Target, a NUDIX domain-containing protein from Actinomycetes: MMPEGERHVVVAAALVDHRGVLLCHRRPDRRWYPDVWDLPGGHVNPDETARAAVDRECREELGVRLLDATGVPVSTGDPLVELTLFTVRAWVGVPANSAPEEHDRIAWFTRADLDTARLASDRYRPLLAEAMEPTR

Starting nanobody, numbered sequentially rather than by an antibody scheme: DVQLVESGGGVVQPGGSLRLSCVASGYSVNELSMGWYRQAPGKEREKVAHIFWDGRTVYADSAKGRFTISRDESKNTVYLQMNSLRPEDTAAYYCRAFNLHQLELYWGQGTLVTVSS

Here is the predicted structure of the unmutated complex.
Amino acid sequence: MMPEGERHVVVAAALVDHRGVLLCHRRPDRRWYPDVWDLPGGHVNPDETARAAVDRECREELGVRLLDATGVPVSTGDPLVELTLFTVRAWVGVPANSAPEEHDRIAWFTRADLDTARLASDRYRPLLAEAMEPTR
Amino acid sequence: DVQLVESGGGVVQPGGSLRLSCVASGYSVNELSMGWYRQAPGKEREKVAHIFWDGRTVYADSAKGRFTISRDESKNTVYLQMNSLRPEDTAAYYCRAFNLHQLELYWGQGTLVTVSS
């Protein structure tokens, strides 16, 4: 039995279209880590694939069903953490703030908006810029 | 920023027990991936125990059956209960946290544990 090898497996979603990328704003009155823009996402549950997890998180947080998702691994600098960033270009439904206890609003950010956005992690900035490239 | 403050270290006899505490500030322990590491003089820092966001735990072979990691959300604290202590457990013990939102690592300043006969 291998008692080690457990990792934090985390997914995040970048929903992208002509409006830019969709971000969620953490409530300013949150006790912990308030007032920043973050991606929808979360932990991958036991017996759940990364794709299933990002589908679930987007349904729960935005009220949408993803039609595609292209995942890339993100270097976190912590070997115990596996993060996959999914770029999503097609979905069913109109994104809405479906987690009002977590976020007070959602908004579309253009490339220019990202330059000055207060993001949960600055490591996302170059990754989001790449995801927004018109390669398709 | 996350700040981590360890306490509970001290001098104990072999076979004794200690409970280490790591109080976090700046973020909820539910949003941090947390664990205990130790470093004996002249040795590399090594993992002792880790607690994941869903409550699953992982232990180094040297700690299994003797040490228990736990957390208390109401106090924003992670504990390491150390039983049946041995001289080879003598080390500085460090709390480590990874912030899943910031993607950043944080270390405490350490608390010293000495097990001597």

The site spans target strands (His8, Val10, Arg26, His43, Val81, Leu83), loops (including Glu6, Trp32, Asp38, Thr76, Asp78, Leu80 and Ser121) and helical Arg123 and Tyr124. All structures and binding changes here are a model's predictions, not observations.

## Step 1

Problem: Binder Ser28, in CDR1, rests against target Trp32. What does S28M do?

Solution: Computed binding goes down, with no reliable pose. Methionine may be too long for this spot.

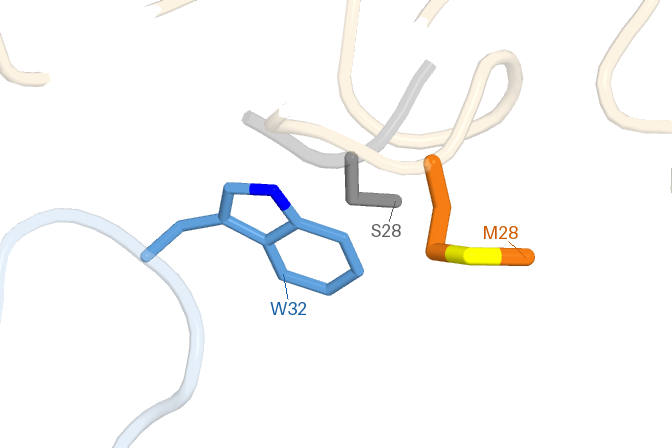
S28M beside target Trp32, with the old side chain gray, the new one orange and target residues blue. These views use one predicted model apiece and draw its polar contacts as dashes; the text follows the consensus of the predictions, so the two can differ.

## Step 2

Problem: Binder Arg96, in CDR3, forms a salt bridge with target Asp78. How does R96K compare?

Solution: It scores above the start and becomes the current lead. Lysine keeps the bridge, and its smaller charged tip may let neighbors resettle: binder Phe52 gains target Leu80, although binder Ser33 loses target His8.

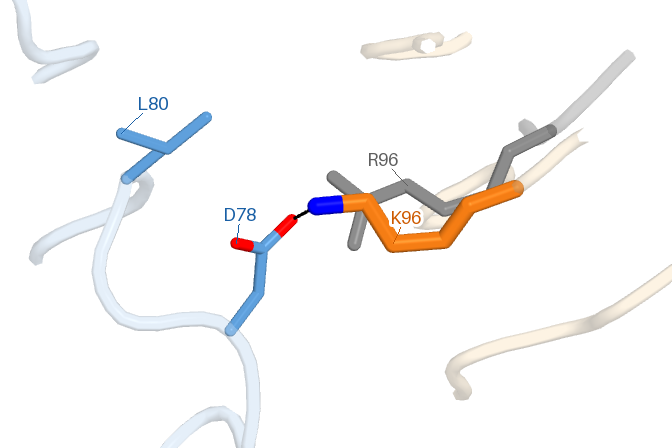
R96K with target Asp78 and Leu80.

## Step 3

Problem: Binder Tyr27 touches target Tyr33, and CDR2's Phe52 lies against target Glu6, Arg7, His8 and Leu80. What follows from Y27K + F52W?

Solution: Computed binding falls sharply, and placement is uncertain. Either the lost ring or the enlarged one could be responsible.

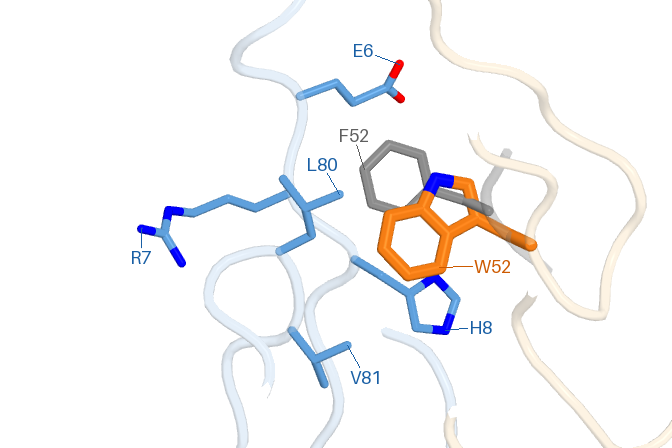
F52W among target Glu6, Arg7, His8 and Leu80.

## Step 4

Problem: Binder Val58 touches target Glu6, while CDR3's His101 hydrogen-bonds to target Asp38. How does V58F + H101Y fare?

Solution: It scores far below the current lead, without a dependable pose. Both side chains grow, so crowding is plausible at either.

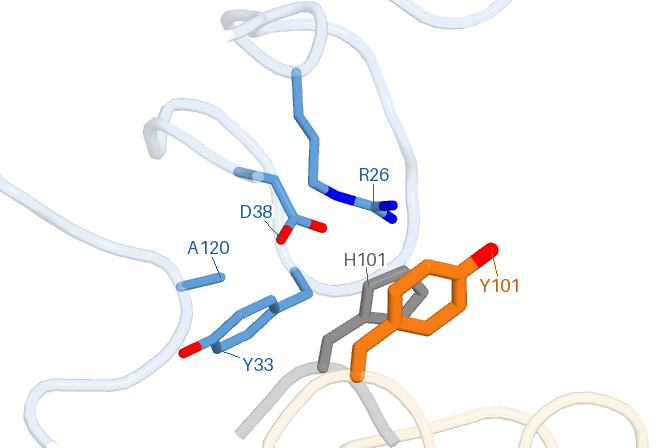
H101Y laid onto the earlier pose, near target Arg26 and Asp38.

## Step 5

Problem: Binder Arg56 hydrogen-bonds to the backbone of target Gly5 and Arg7. Binder Gln102 touches target Tyr33 and makes a backbone hydrogen bond with target Ser121. What about R56K + Q102E?

Solution: Computed binding drops steeply, and no clear pose emerges. Lysine may not reproduce arginine's branched hydrogen bonding, but neither mutation is isolated.

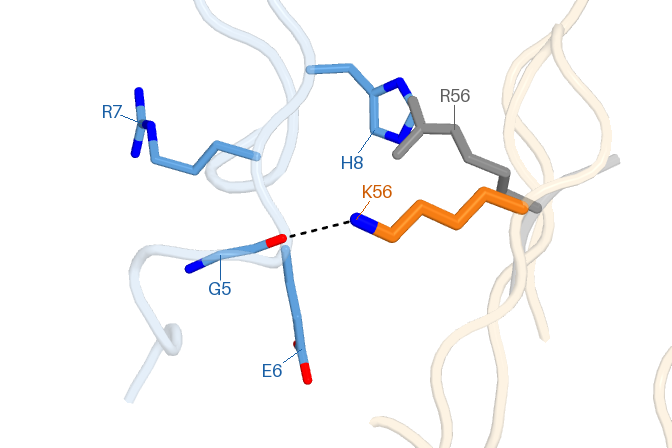
R56K beside target Gly5 and Arg7.

## Step 6

Problem: Binder Phe52 covers target Glu6, Arg7, His8 and Leu80. What does F52T do?

Solution: It scores below the current lead and cannot be placed reliably. Threonine probably covers too little of this surface.

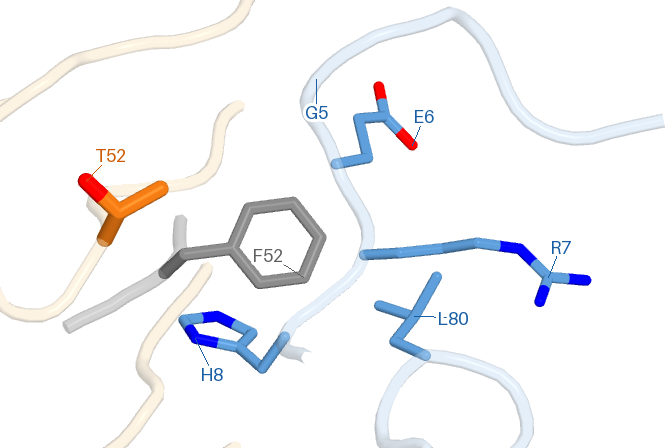
F52T with target Glu6, Arg7, His8 and Leu80.

## Step 7

Problem: In CDR3, Leu100 contacts target Val10 and His101 bonds to target Asp38. How does L100F + H101W compare?

Solution: Computed binding goes down, leaving the pose unresolved. Adjacent large rings may overfill the space.

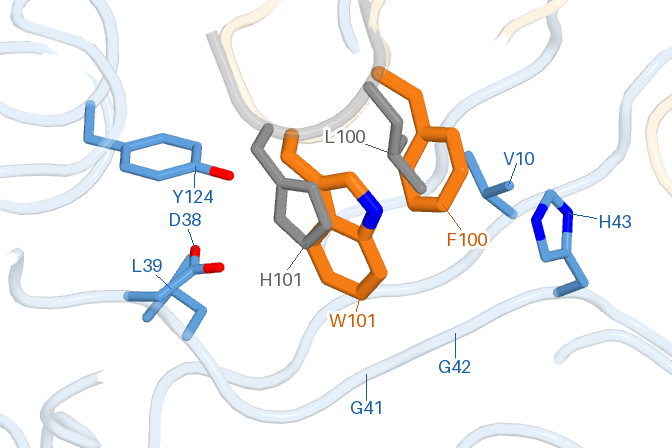
L100F + H101W near target Val10 and Asp38.

## Step 8

Problem: Binder Ser28 touches target Trp32, and CDR3's Phe98 sits on target Thr76, Asp78 and Val81. What follows from S28G + F98L?

Solution: The pair scores far below the current lead, with no trustworthy pose. Glycine may loosen CDR1, or leucine may underfill the ring's place.

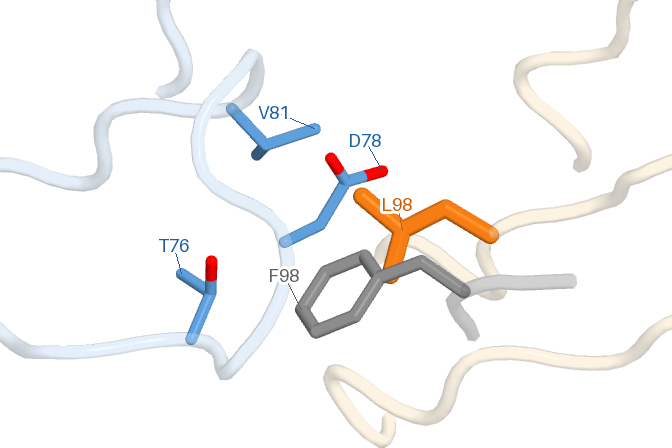
F98L against target Thr76, Asp78 and Val81.

## Step 9

Problem: Binder Ser33 grazes target Val81, and binder Leu105 leans on target Asp78. How does S33L + L105I fare?

Solution: Computed binding goes up greatly, making this the current lead. Leu33 packs against target Leu80, while Ile105 retains the Asp78 contact. Binder Phe52 loses target Leu80, and binder Trp53 loses hydrogen bonds to target His8 and His43. The leucine pairing plausibly compensates, though neither mutation is tested alone.

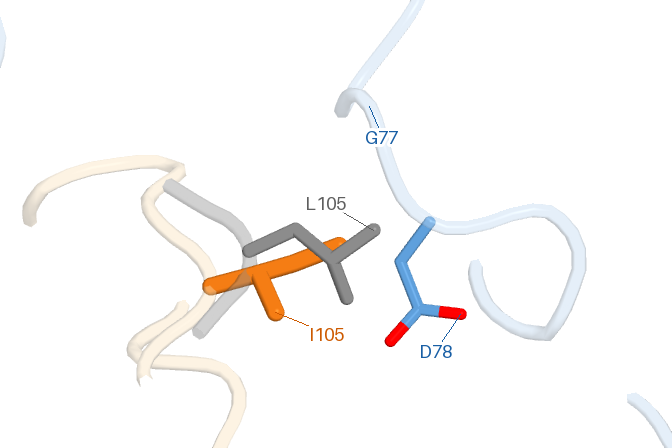
L105I beside target Gly77 and Asp78.

## Step 10

Problem: Binder Phe98 still covers target Thr76, Asp78 and Val81. What does F98R do?

Solution: It scores far below the current lead, and its placement is unclear. Despite the nearby acid, this patch seems to prefer a nonpolar ring.

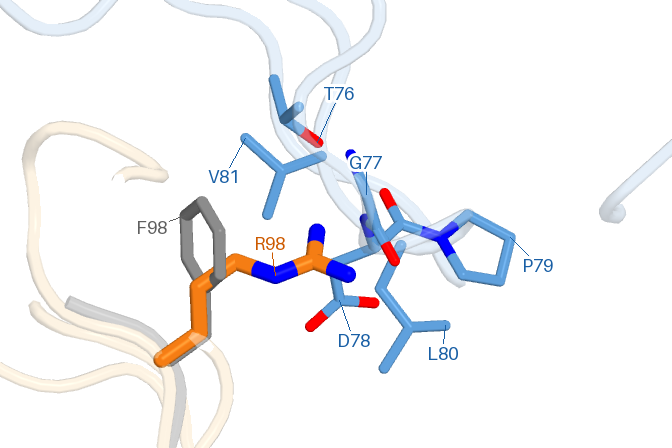
F98R laid onto the earlier pose, near target Thr76, Asp78 and Val81.

## Step 11

Problem: Binder Ser28 now only brushes target Trp32, while binder Phe98 keeps its contacts. What about S28G + F98M?

Solution: Computed binding goes down heavily, with no settled pose. Flexible methionine may replace a flat ring poorly, but glycine again confounds the comparison.

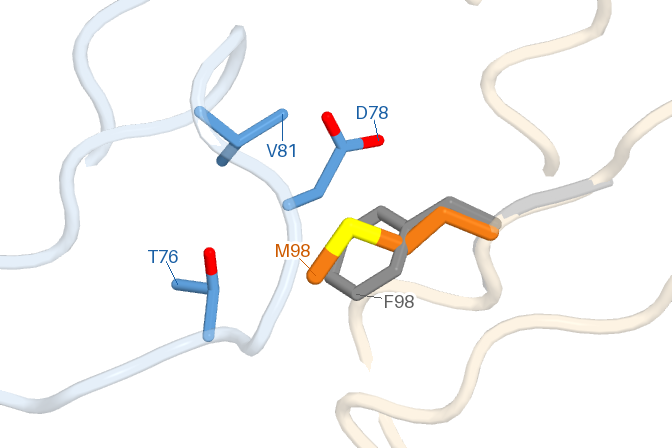
F98M with target Thr76, Asp78 and Val81.

## Step 12

Problem: Binder Phe98 lies on the same patch. Binder Gln102 packs and hydrogen-bonds with target Tyr33 and keeps its backbone bond with target Ser121. How does F98Y + Q102F compare?

Solution: It scores far below the current lead, lacking a reliable pose. The added hydroxyl may fit badly, or glutamine's replacement may be too bulky.

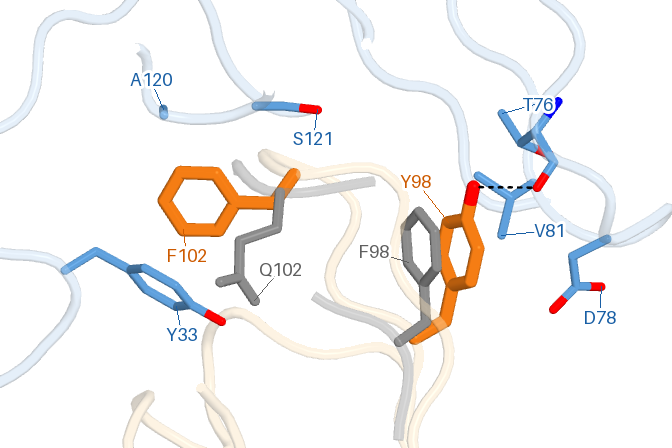
F98Y + Q102F near target Tyr33, Asp78, Val81 and Ser121.

## Step 13

Problem: Binder Ser28 has only faint contact with target Trp32. What follows from S28N?

Solution: Computed binding goes down. Asn28 finds no lasting partner, and so small a contact change does not explain the loss.

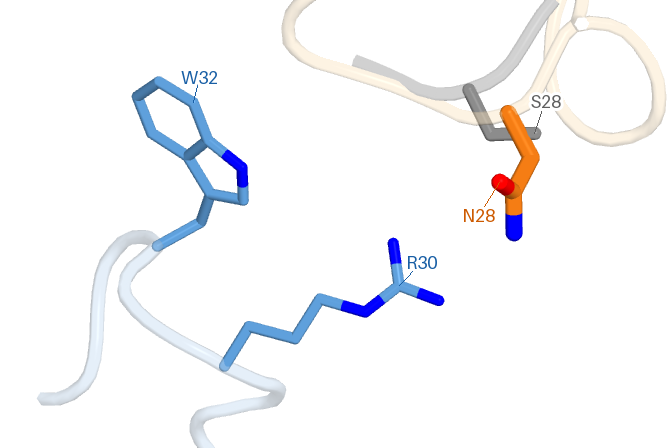
S28N near target Arg30 and Trp32.

## Step 14

Problem: Binder Leu33 meets target Leu80. Binder His101 now hydrogen-bonds to target Arg26 and Asp38, also packing against the arginine. How does L33Q + H101F fare?

Solution: It scores far below the current lead, with the pose in doubt. Either mismatch could matter: polar glutamine faces a leucine, and phenylalanine cannot make histidine's hydrogen bonds.

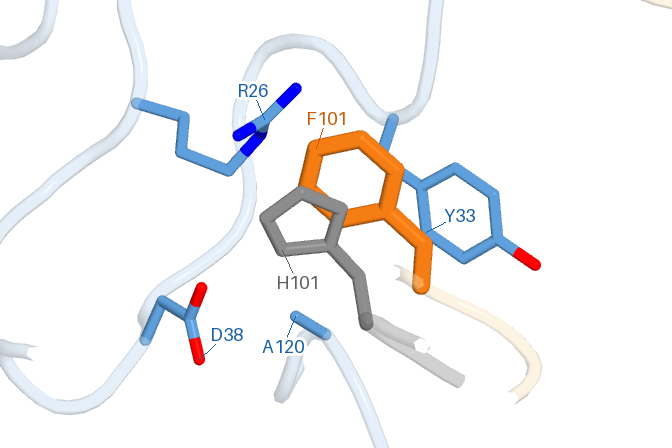
H101F beside target Arg26 and Asp38.

## Step 15

Problem: CDR2's His50 touches target Leu80, and binder Ile105 touches target Asp78. What does H50I + I105N do?

Solution: Computed binding falls steeply. Ile50 still reaches Leu80, while Asn105 trades packing for a hydrogen bond to the backbone of target Gly77. That bond may not repay the lost packing, or histidine's shape may matter.

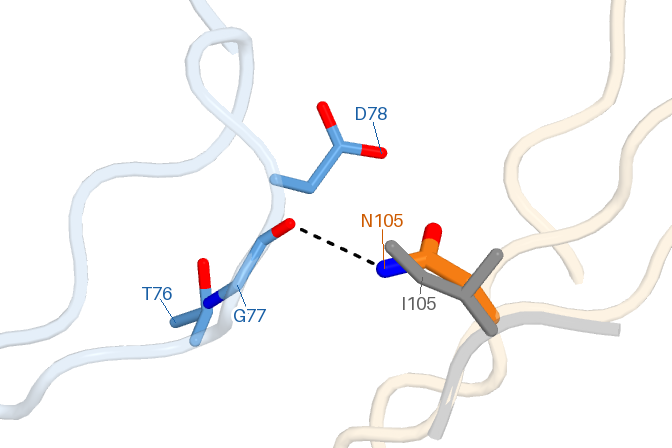
I105N near target Gly77 and Asp78.

## Step 16

Problem: Binder Leu33 rests on target Leu80. What about L33R?

Solution: It scores far below the current lead, and no convincing pose appears. A long, charged side chain probably suits this hydrophobic contact poorly.

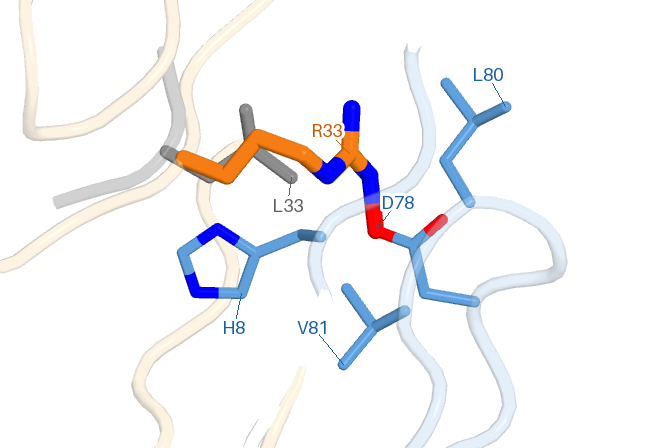
L33R among target His8, Asp78, Leu80 and Val81.

## Step 17

Problem: CDR2's Trp53 spans target His8, His43 and Val81. How does W53F compare?

Solution: Computed binding goes down. Phe53 keeps both histidines but misses Val81, suggesting that the larger ring's reach matters. Elsewhere, binder Lys47 gains target Leu80 and binder Arg56 loses a hydrogen bond to target His8.

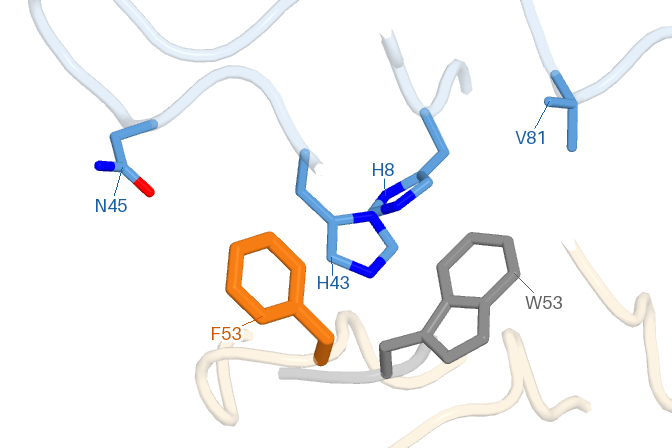
W53F with target His8, His43 and Val81.

## Step 18

Problem: Binder Leu100 contacts target Val10, and binder Gln102 engages target Tyr33 and Ser121. What follows from L100I + Q102E?

Solution: The pair scores above the current lead and replaces it. Ile100 stays on Val10, while Glu102 keeps the Ser121 backbone bond but loses Tyr33. These contacts do not explain the gain. Since Q102E is tolerated here, R56K becomes the likelier culprit in step 5, although the background differs.

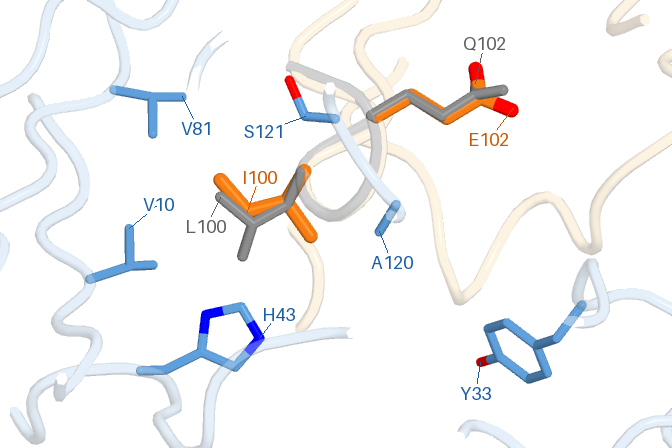
L100I + Q102E near target Val10, Tyr33 and Ser121.

## What the target wants

The best design carries S33L + R96K + L100I + Q102E + L105I. Its computed binding is far above the start's, and its interface is predicted with moderate confidence.

Final sequence: DVQLVESGGGVVQPGGSLRLSCVASGYSVNELLMGWYRQAPGKEREKVAHIFWDGRTVYADSAKGRFTISRDESKNTVYLQMNSLRPEDTAAYYCKAFNIHELEIYWGQGTLVTVSS

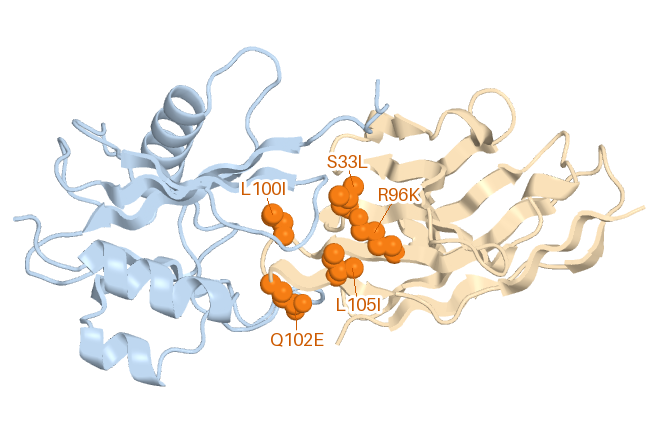
The final complex, with the target pale blue, the binder pale orange and changed side chains as orange spheres.

The predictions favor aromatic coverage from binder Phe52 on target His8, Trp53 across target His8, His43 and Val81, and Phe98 on target Thr76, Asp78 and Val81. They also favor binder Lys96 paired with target Asp78, and Leu33 against target Leu80.

The best model has branched nonpolar residues at binder positions 100 and 105, facing target Val10 and Asp78, and binder His101 hydrogen-bonding to target Arg26 and Asp38. Binder Leu103, never varied, packs against target Thr76, Leu83, Ser121, Arg123 and Tyr124.

The predictions argue against enlarging binder Ser28, shrinking the rings at 52 or 53, and placing arginine at 33 or 98. Larger rings at 101 also fare poorly, though only ever alongside another mutation.